Client: How does a small protein grip a site where charged lysines crowd around a few nonpolar side chains? The target is a cytochrome c-552/4 domain-containing protein from an Ignavibacteria bacterium, and the binder is an 82-residue minibinder.

Target sequence: MKIQFSMLLVLLLMLSFSTNSFAGPSFTGVKTCGACHKGAKGKNIFEKWQSTSHAKAFETLKSQKSKDIAAKMKISDPTTSDKCLNCHVTNSAKKDEGVSCESCHGAGSDYKAMNVMKDHNLAKQKGLILGKGDASLCKKCHNPNSPTYKPFDYNKKWNMVKHS

Starting binder: MKKSKREQILELLEELYEEYGEDSPKFKEFLEDNYDVVAFVDNDEDAENAVSFFASDFFENDGDEDDKELVRYFLSLAEKFQ

Folding the sequences together gives this model.
Amino acid sequence: MKIQFSMLLVLLLMLSFSTNSFAGPSFTGVKTCGACHKGAKGKNIFEKWQSTSHAKAFETLKSQKSKDIAAKMKISDPTTSDKCLNCHVTNSAKKDEGVSCESCHGAGSDYKAMNVMKDHNLAKQKGLILGKGDASLCKKCHNPNSPTYKPFDYNKKWNMVKHS
Amino acid sequence: MKKSKREQILELLEELYEEYGEDSPKFKEFLEDNYDVVAFVDNDEDAENAVSFFASDFFENDGDEDDKELVRYFLSLAEKFQ
């Protein structure tokens, strides 16, 4: 009787701890996206992103201008401050990527598979954000809290970053 | 010492390029495009996704049946990698 009750209690506790399946998607990095979206067969989507200032956003923090801005904000190193990284880096595990695909499209671990990505409705159910026509994605960073903020013209900025 | 599936795919792409690259311009291009992307990615899953993407595109858009048979031959060899 005691052993049977104890085994039931342990089983119930294990079931409680195994419900962590509700964790959201995680970042995969730009190389995962480039498996299909790089080169002519990928419609040069990776290359178009790579040419933007978003791809260089972390490197921008290494510039003298960024160091001067950081000094005025009393930040000793902009490359390690969350105040700078929150907008200059998408994936904290891969800072070199700057502002990458997953900032706009959402974290890709659940939609990166080819069979999911070929079905845009399924991909959206798995967390893909297409983002066209939605300035609110841009304004998460392009807002007056940015130390270099200038008034944001969505149509002009969209034409600078769109890749389709 | 164990070669990853990605590394085995790269070696297979090189071998088939040397053996068949002069026989078919379309297959040569397929091998070059795959090599560039498989070398670019960091892991086996991304390498497999790249191979699947290029093969699917090739069957839908490229080559005659002889070229497609070469791509099927590549896939049959690559499927055996761990």
């Amino acid at each position: 009787m005691k052993i049977q009750f104890s085994m039931l209690l342990v089983l119930l506790l294990m079931l409680s701890f195994s419900t962590n399946s509700f964790a959201g998607p995680s970042f995969t990095g730009v190389k995962t996206c480039g498996a299909c979206h790089k080169g002519a067969k990928g419609k040069n989507i990776f290359e178009k992103w790579q040419s933007t200032s978003h791809a260089k956003a972390f490197e921008t923090l290494k510039s003298q201008k960024s160091k001067d801005i950081a000094a005025k904000m009393k930040i000793s190193d902009p490359t390690t401050s969350d105040k700078c990284l929150n907008c200059h880096v998408t994936n904290s595990a891969k800072k070199d990527e700057g502002v990458s695909c997953e900032s706009c499209h959402g974290a890709g671990s659940d939609y990166k598979a080819m069979n999911v990505m070929k079905d845009h409705n399924l991909a959206k159910q798995k967390g893909l954000i297409l983002g066209k026509g939605d300035a609110s994605l841009c304004k998460k960073c392009h807002n007056p809290n940015s130390p270099t903020y200038k008034p944001f013209d969505y149509n002009k900025k969209w034409n600078m970053v769109k890749h389709s | 010492m164990k070669k990853s599936k990605r590394e085995q795919i790269l070696e297979l792409l090189e071998e088939l390029y040397e053996e068949y690259g002069e026989d078919s311009p379309k297959f040569k291009e397929f091998l070059e495009d795959n090599y560039d992307v498989v070398a670019f990615v960091d892991n086996d899953e991304d390498a497999e996704n790249a191979v699947s993407f290029f093969a699917s595109d090739f069957f839908e858009n490229d080559g005659d049946e002889d070229d497609k048979e070469l791509v099927r031959y590549f896939l049959s060899l690559a499927e055996k990698f761990q």

Consultant: Each lysine offers both a positive tip and a greasy stem, so charge and packing have to be weighed together. Here the target's K31, K38, K41, K112 and K118 surround its A35, C36 and M114. Every structure and change in binding we discuss is predicted, not measured. Each round is compared with the parent, the best design up to that point.

Client: The binder's loop residue D42 lies against the target's K31 and forms a salt bridge with it. Tell me whether D42N leaves binding better or worse.

Consultant: Far worse, by prediction, with no reliable bound arrangement. Asparagine is nearly the same size as aspartate but uncharged, which suggests that the negative charge is what counts beside K31.

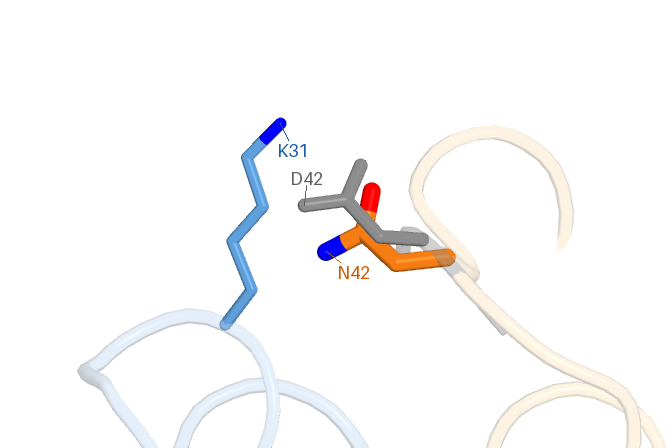
D42N on the parent's pose beside the target's K31, with the old side chain gray, the new one orange and target residues blue. Here and below, any dashes link polar atoms that lie close in one sampled model; the discussion ignores those that don't recur across predictions.

Client: In the binder's helix 3, N49 grazes the target's C36, K112 and M114, A50 rests on its A35, and E60 brushes its K118. Does making N49D, A50E and E60D together improve binding?

Consultant: No, predicted binding is much worse, and the complex becomes uncertain. Placing acids against the nonpolar A35 and C36 could be costly, even with lysines nearby, but this round cannot separate the three changes.

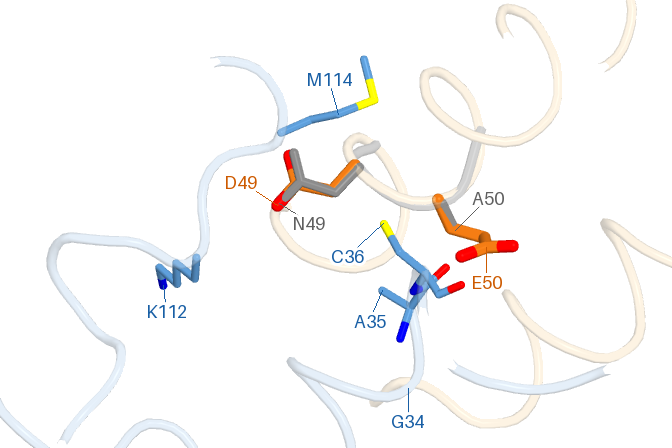
N49D and A50E on the parent's pose, with the target's A35, C36, K112 and M114.

Client: The binder's V37, in helix 2, touches the target's A35. In helix 3, D46 hydrogen-bonds to the target's T32, and F53 presses against its C36, K41 and M114. Say we engineer in V37M, D46V and F53K. Gain, loss or no real change?

Consultant: A large predicted loss, with no dependable placement on the target. Valine cannot make aspartate's side-chain hydrogen bond, and lysine trades a ring for a positive charge near the target's K41. Either might contribute, as might the longer methionine.

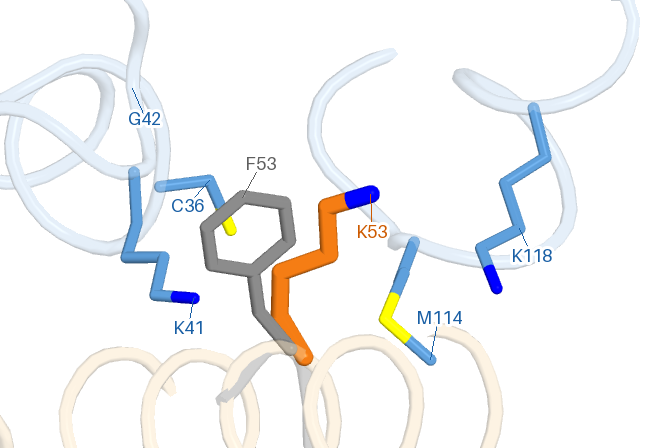
F53K on the parent's pose, with the target's C36, K41, M114 and K118.

Client: The binder's E14, in helix 1, has no lasting contact with the target. Is binding enhanced by E14L?

Consultant: No, it is predicted to be diminished, and the binding mode becomes unclear. The contacts don't explain this. Losing negative charge against a lysine-rich partner is one possibility.

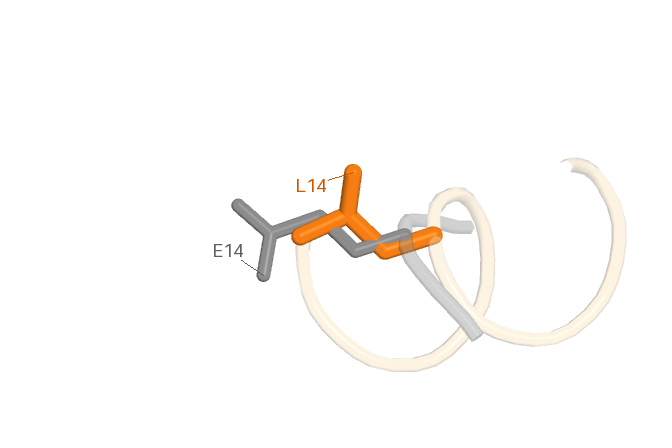
E14L on the parent's pose, with no target residue near enough to draw.

Client: D57, in the binder's helix 3, lies along the target's K41 and pairs with its charge. Is D57Q better or worse than the parent?

Consultant: Much worse in the prediction, which finds no convincing complex. Glutamine can hydrogen-bond, but it is longer and neutral, so the lost salt bridge is the likely cause.

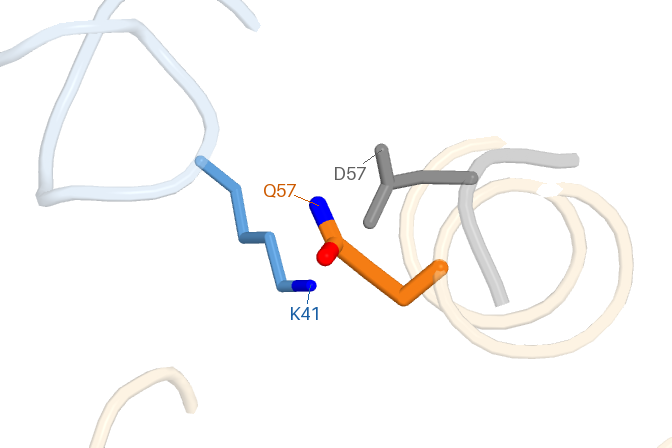
D57Q on the parent's pose, beside the target's K41.

Client: Back to the binder's F53, which sits among the target's C36, K41 and M114. Does F53Q alone improve binding?

Consultant: No, computed binding falls sharply, leaving no trustworthy pose. A flexible amide is probably a poor substitute for a broad ring against sulfur-containing side chains and a lysine stem. That also fits the earlier variant containing F53K.

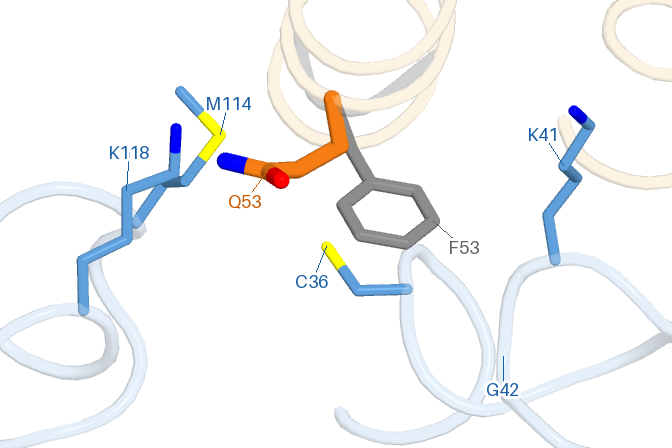
F53Q on the parent's pose, with the target's C36, K41, M114 and K118.

Client: F40, in the binder's helix 2, nestles against the target's K31, G34, K38 and F46. The binder's D46 bonds to the target's T32, and D57 pairs with its K41. What would F40W, D46T and D57Y bring: gain, loss or no real change?

Consultant: A heavy loss is predicted, and the docking is unresolved. Two acids disappear while a larger ring has to fit phenylalanine's space. Removing D57 could be enough, judging by D57Q, so this says little about tryptophan itself.

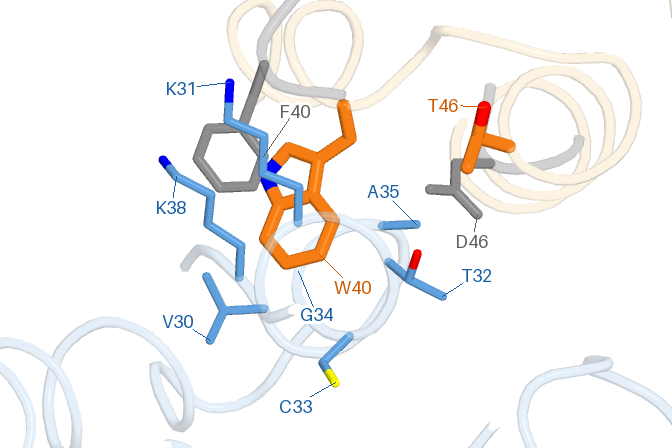
F40W and D46T on the parent's pose, with the target's K31, T32, G34, A35 and K38.

Client: In the binder's helix 3, E45 forms a salt bridge with the target's K112, N49 skims its C36, K112 and M114, and A50 meets its A35. Is binding enhanced by E45Q, N49T and A50S?

Consultant: No, it is expected to be greatly diminished, without a well-defined complex. Glutamine gives up the charge pair, and serine brings a hydroxyl to a nonpolar contact. Both are plausible costs, though none of the three is isolated.

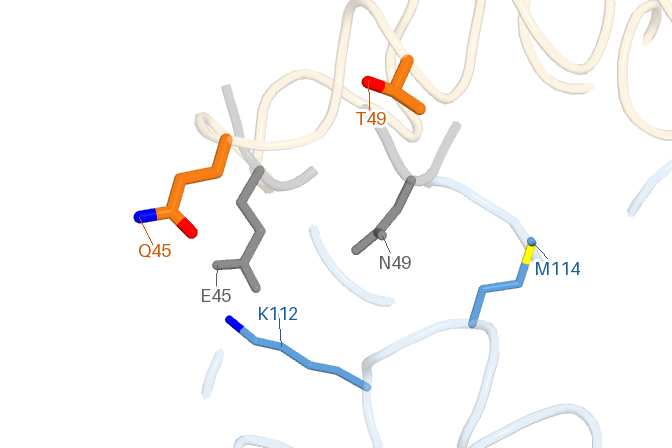
E45Q and N49T on the parent's pose, with the target's K112 and M114.

Client: S52, also in the binder's helix 3, only just reaches the target's M114. Tell me whether S52G is better or worse.

Consultant: Neither; predicted binding is about equal. Glycine keeps the same faint contact with M114, so the serine hydroxyl seems to add little. The starting design remains the parent.

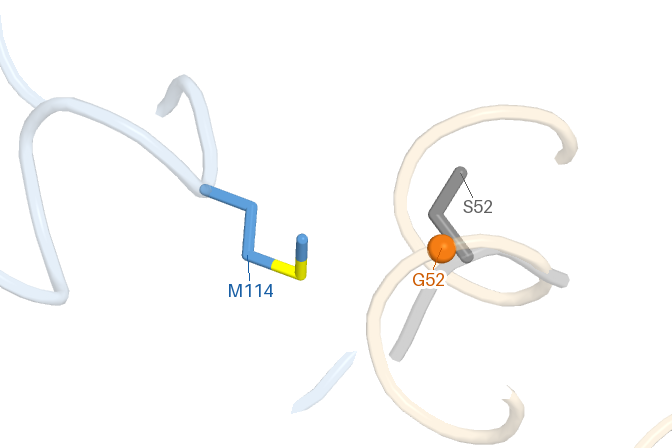
S52G beside the target's M114.

Client: The binder's A50 touches the target's A35, E60 grazes its K118, and D62, in a loop, forms a salt bridge with its K41. Does combining A50S, E60K and D62T improve binding?

Consultant: No, the prediction is far worse, with no credible bound position. The binder loses two acids and gains a lysine near the target's lysines, which may be repulsive. A50S appears in a losing set again, but its own effect is unknown.

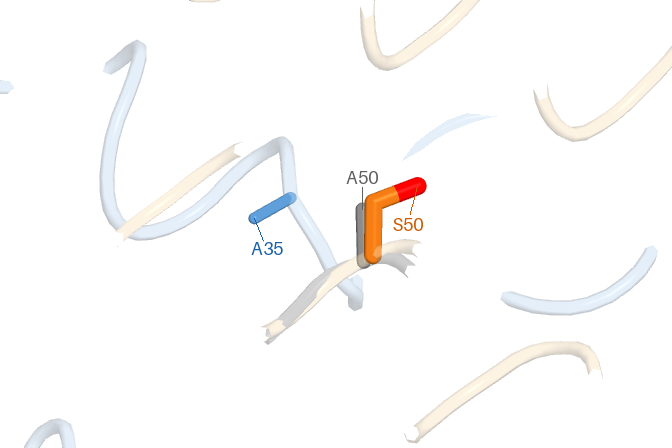
A50S on the parent's pose, beside the target's A35.

Client: D33, in the binder's helix 2, makes glancing contact with the target's K41. Suppose we put in D33E. Gain, loss or no real change?

Consultant: No real change is predicted. The longer glutamate now lies against K41, but it carries the same charge and the added contact apparently earns little. It is not kept.

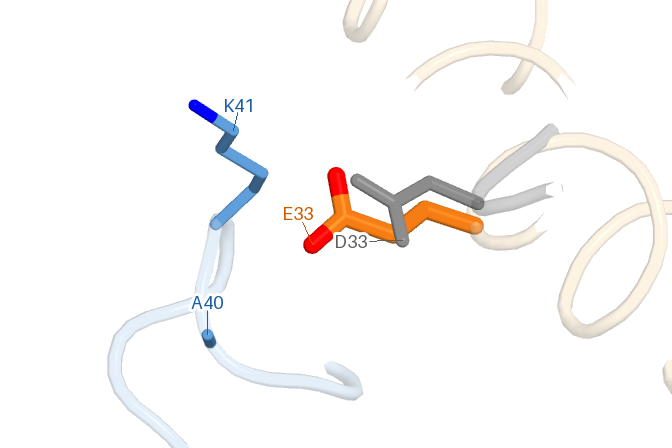
D33E with the target's A40 and K41.

Client: The binder's N49 still sits just within reach of the target's C36, K112 and M114. Is binding enhanced by N49L?

Consultant: Yes, greatly enhanced in the prediction. Leucine packs against the target's A35 and C36. Farther along helix 3, the binder's S56 settles against the target's M114, and E60 gains a salt bridge with its K118. A nonpolar side chain probably suits this patch better than an amide and helps seat the helix. The aspartate and threonine tried here, both polar and both in losing combinations, are consistent with that. N49L becomes the parent.

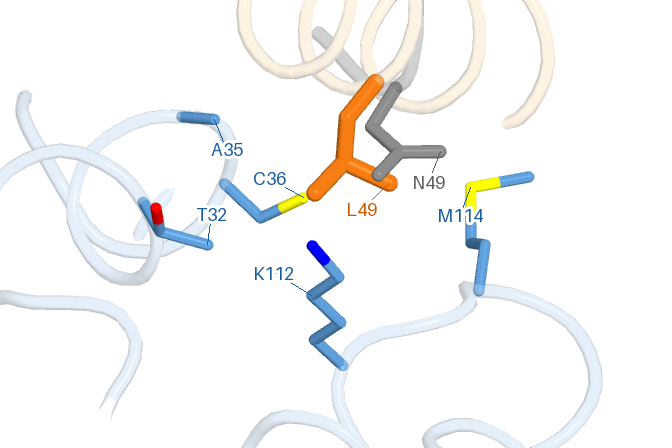
N49L with the target's T32, A35, C36, K112 and M114.

Client: N61, in the binder's helix 3, makes no consistent target contact. Does N61Q leave us better or worse off than this parent?

Consultant: Far worse off, as modelled. Glutamine brushes the target's K41, while the binder's D57 stops packing against that lysine. The longer side chain may disturb an existing pairing, though that is a modest rearrangement for so large a drop.

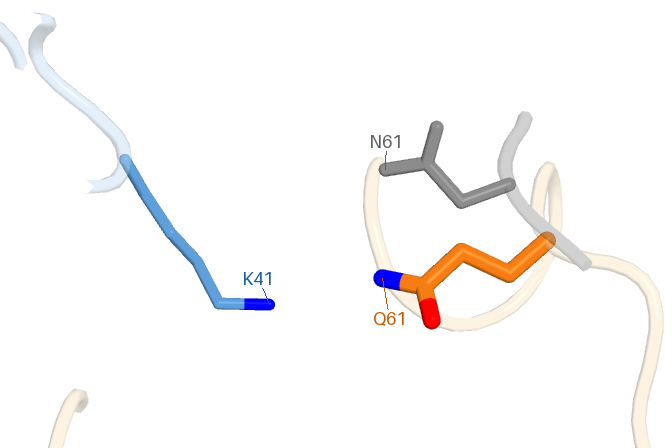
N61Q beside the target's K41.

Client: In the binder's helix 2, L31 has no regular target contact and V37 touches the target's A35. In helix 3, S56 rests on the target's M114 and hydrogen-bonds to its K118. Do L31S, V37I and S56D improve binding?

Consultant: Yes, predicted binding improves. Isoleucine keeps A35 and also reaches K38. Aspartate keeps M114 and turns the hydrogen bond to K118 into a salt bridge, while the new serine stays clear of the target. In exchange, the binder's E60 loses its bridge to K118, and L49 comes off A35 and C36. Extra packing and a well-placed acid could both help, but no single change can take the credit. All three join N49L in the parent.

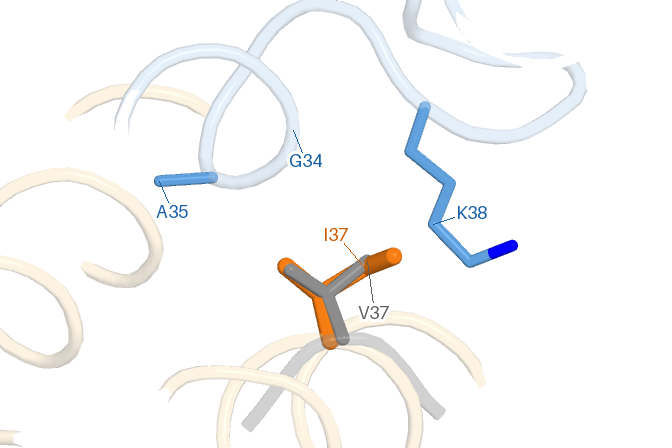
V37I with the target's G34, A35 and K38.

Client: F54, in the binder's helix 3, leans on the target's K41. Say we make it F54Y. Gain, loss or no real change?

Consultant: A large computed loss. The binder shifts on the target, tyrosine holds no stable contact, and the binder's D42 loses its bridge to the target's K31. The lost contacts may account for the drop, but it is unclear why one hydroxyl would move the binder.

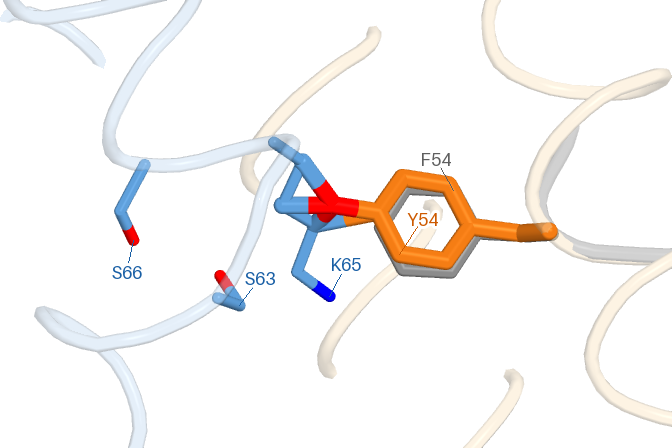
F54Y with the old binder laid onto the new pose, near the target's S63, K65 and S66.

Client: The parent's F54 still lies on the target's K41, while D66 and A78, in the binder's helix 4, have no persistent target contacts. Is binding enhanced by F54Y with D66S and A78V?

Consultant: No, it is predicted to be essentially unaltered, so the parent stays. This time tyrosine does pack on K41, and the helix 4 positions remain off the interface. The hydroxyl can evidently be accommodated, so a simple clash cannot explain the previous round.

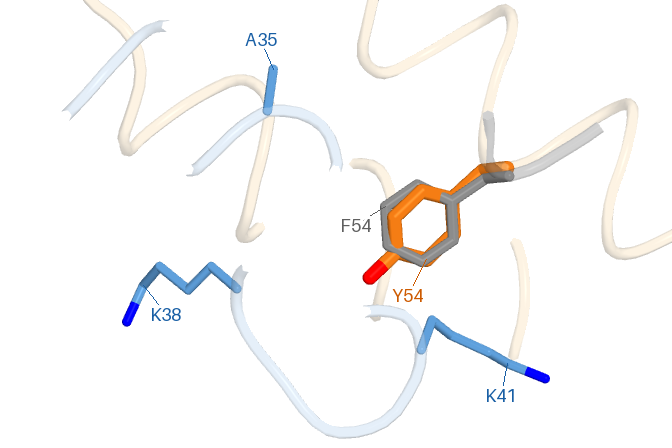
F54Y with the target's A35, K38 and K41.

Client: The binder's F40 contacts the target's K31, G34, K38 and F46, with a backbone hydrogen bond to K31. A50 meets the target's A35, and F53 its C36, K41 and M114. Tell me whether F40W, A50I and F53P are better or worse.

Consultant: Far worse by prediction, with no secure docking. Proline removes the ring and is likely to disrupt helix 3, while the other two changes add bulk at existing contacts. Given F53Q, losing that ring could suffice.

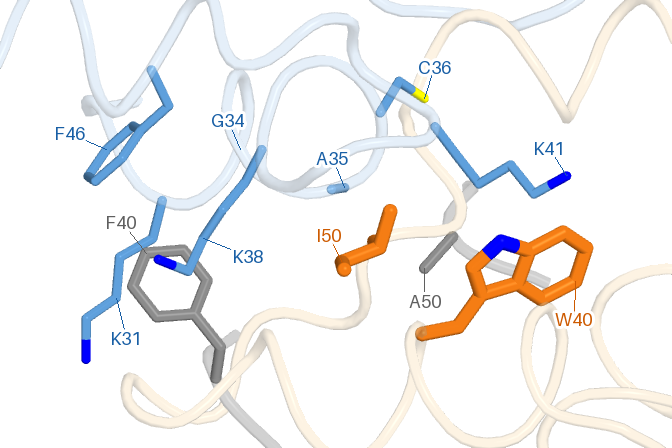
F40W and A50I on the parent's pose, with the target's K31, G34, A35, K38 and F46.

Client: A78 sits in the binder's helix 4, without a sustained target contact. Does A78V alone improve binding?

Consultant: No, predicted binding is much worse. Valine stays off the target, yet the binder's D42 loses its bridge to the target's K31, and D56 comes away from its M114. The effect seems indirect, and the contacts don't reveal why A78V and F54Y each lose alone but are tolerated together alongside D66S.

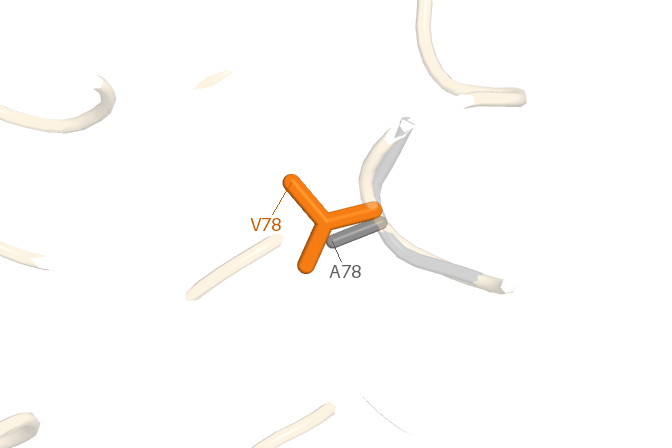
A78V with the old binder laid onto the new pose and no target residue near enough to draw.

Client: Which design comes out best overall?

Consultant: The one carrying N49L plus L31S, V37I and S56D, which is predicted to bind far better than the start.

Final binder: MKKSKREQILELLEELYEEYGEDSPKFKEFSEDNYDIVAFVDNDEDAELAVSFFADDFFENDGDEDDKELVRYFLSLAEKFQ

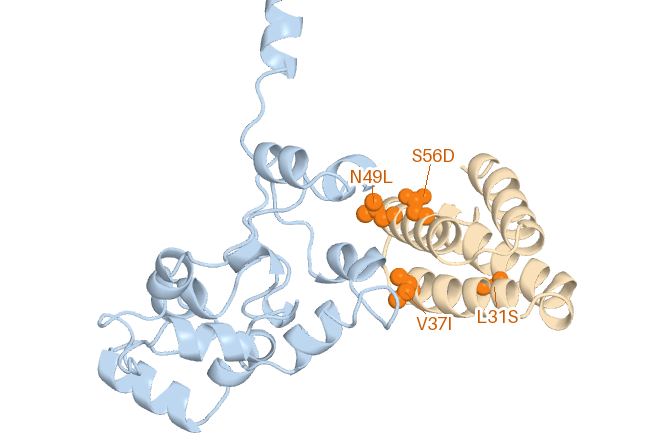
The final complex, with the target pale blue, the binder pale orange and the side chains that differ from the start as orange spheres.

Client: So what does this target want from a binder?

Consultant: The predictions favor nonpolar packing bordered by acids. The binder's F53 covers the target's C36, K41 and M114, F40 meets K31, G34, K38 and F46, and F54 lies on K41. The binder's I37, V41 and small A50 gather around the target's A35. Leucine at binder position 49 gives the clearest single gain, although it ends up against the target's A113.

Around them, the binder's D42, E45, D56 and D57 pair with the target's K31, K112, K118 and K41 respectively, and D46 hydrogen-bonds to its T32. Single changes best support keeping the acids at 42 and 57, the ring at 53 and leucine at 49; the case for most other positions rests on contacts and combined changes.

The predictions argue against neutralizing those acids, making position 53 polar or lengthening the binder's N61 beside the target's K41. They also advise caution away from the interface, where E14L and A78V each weaken computed binding.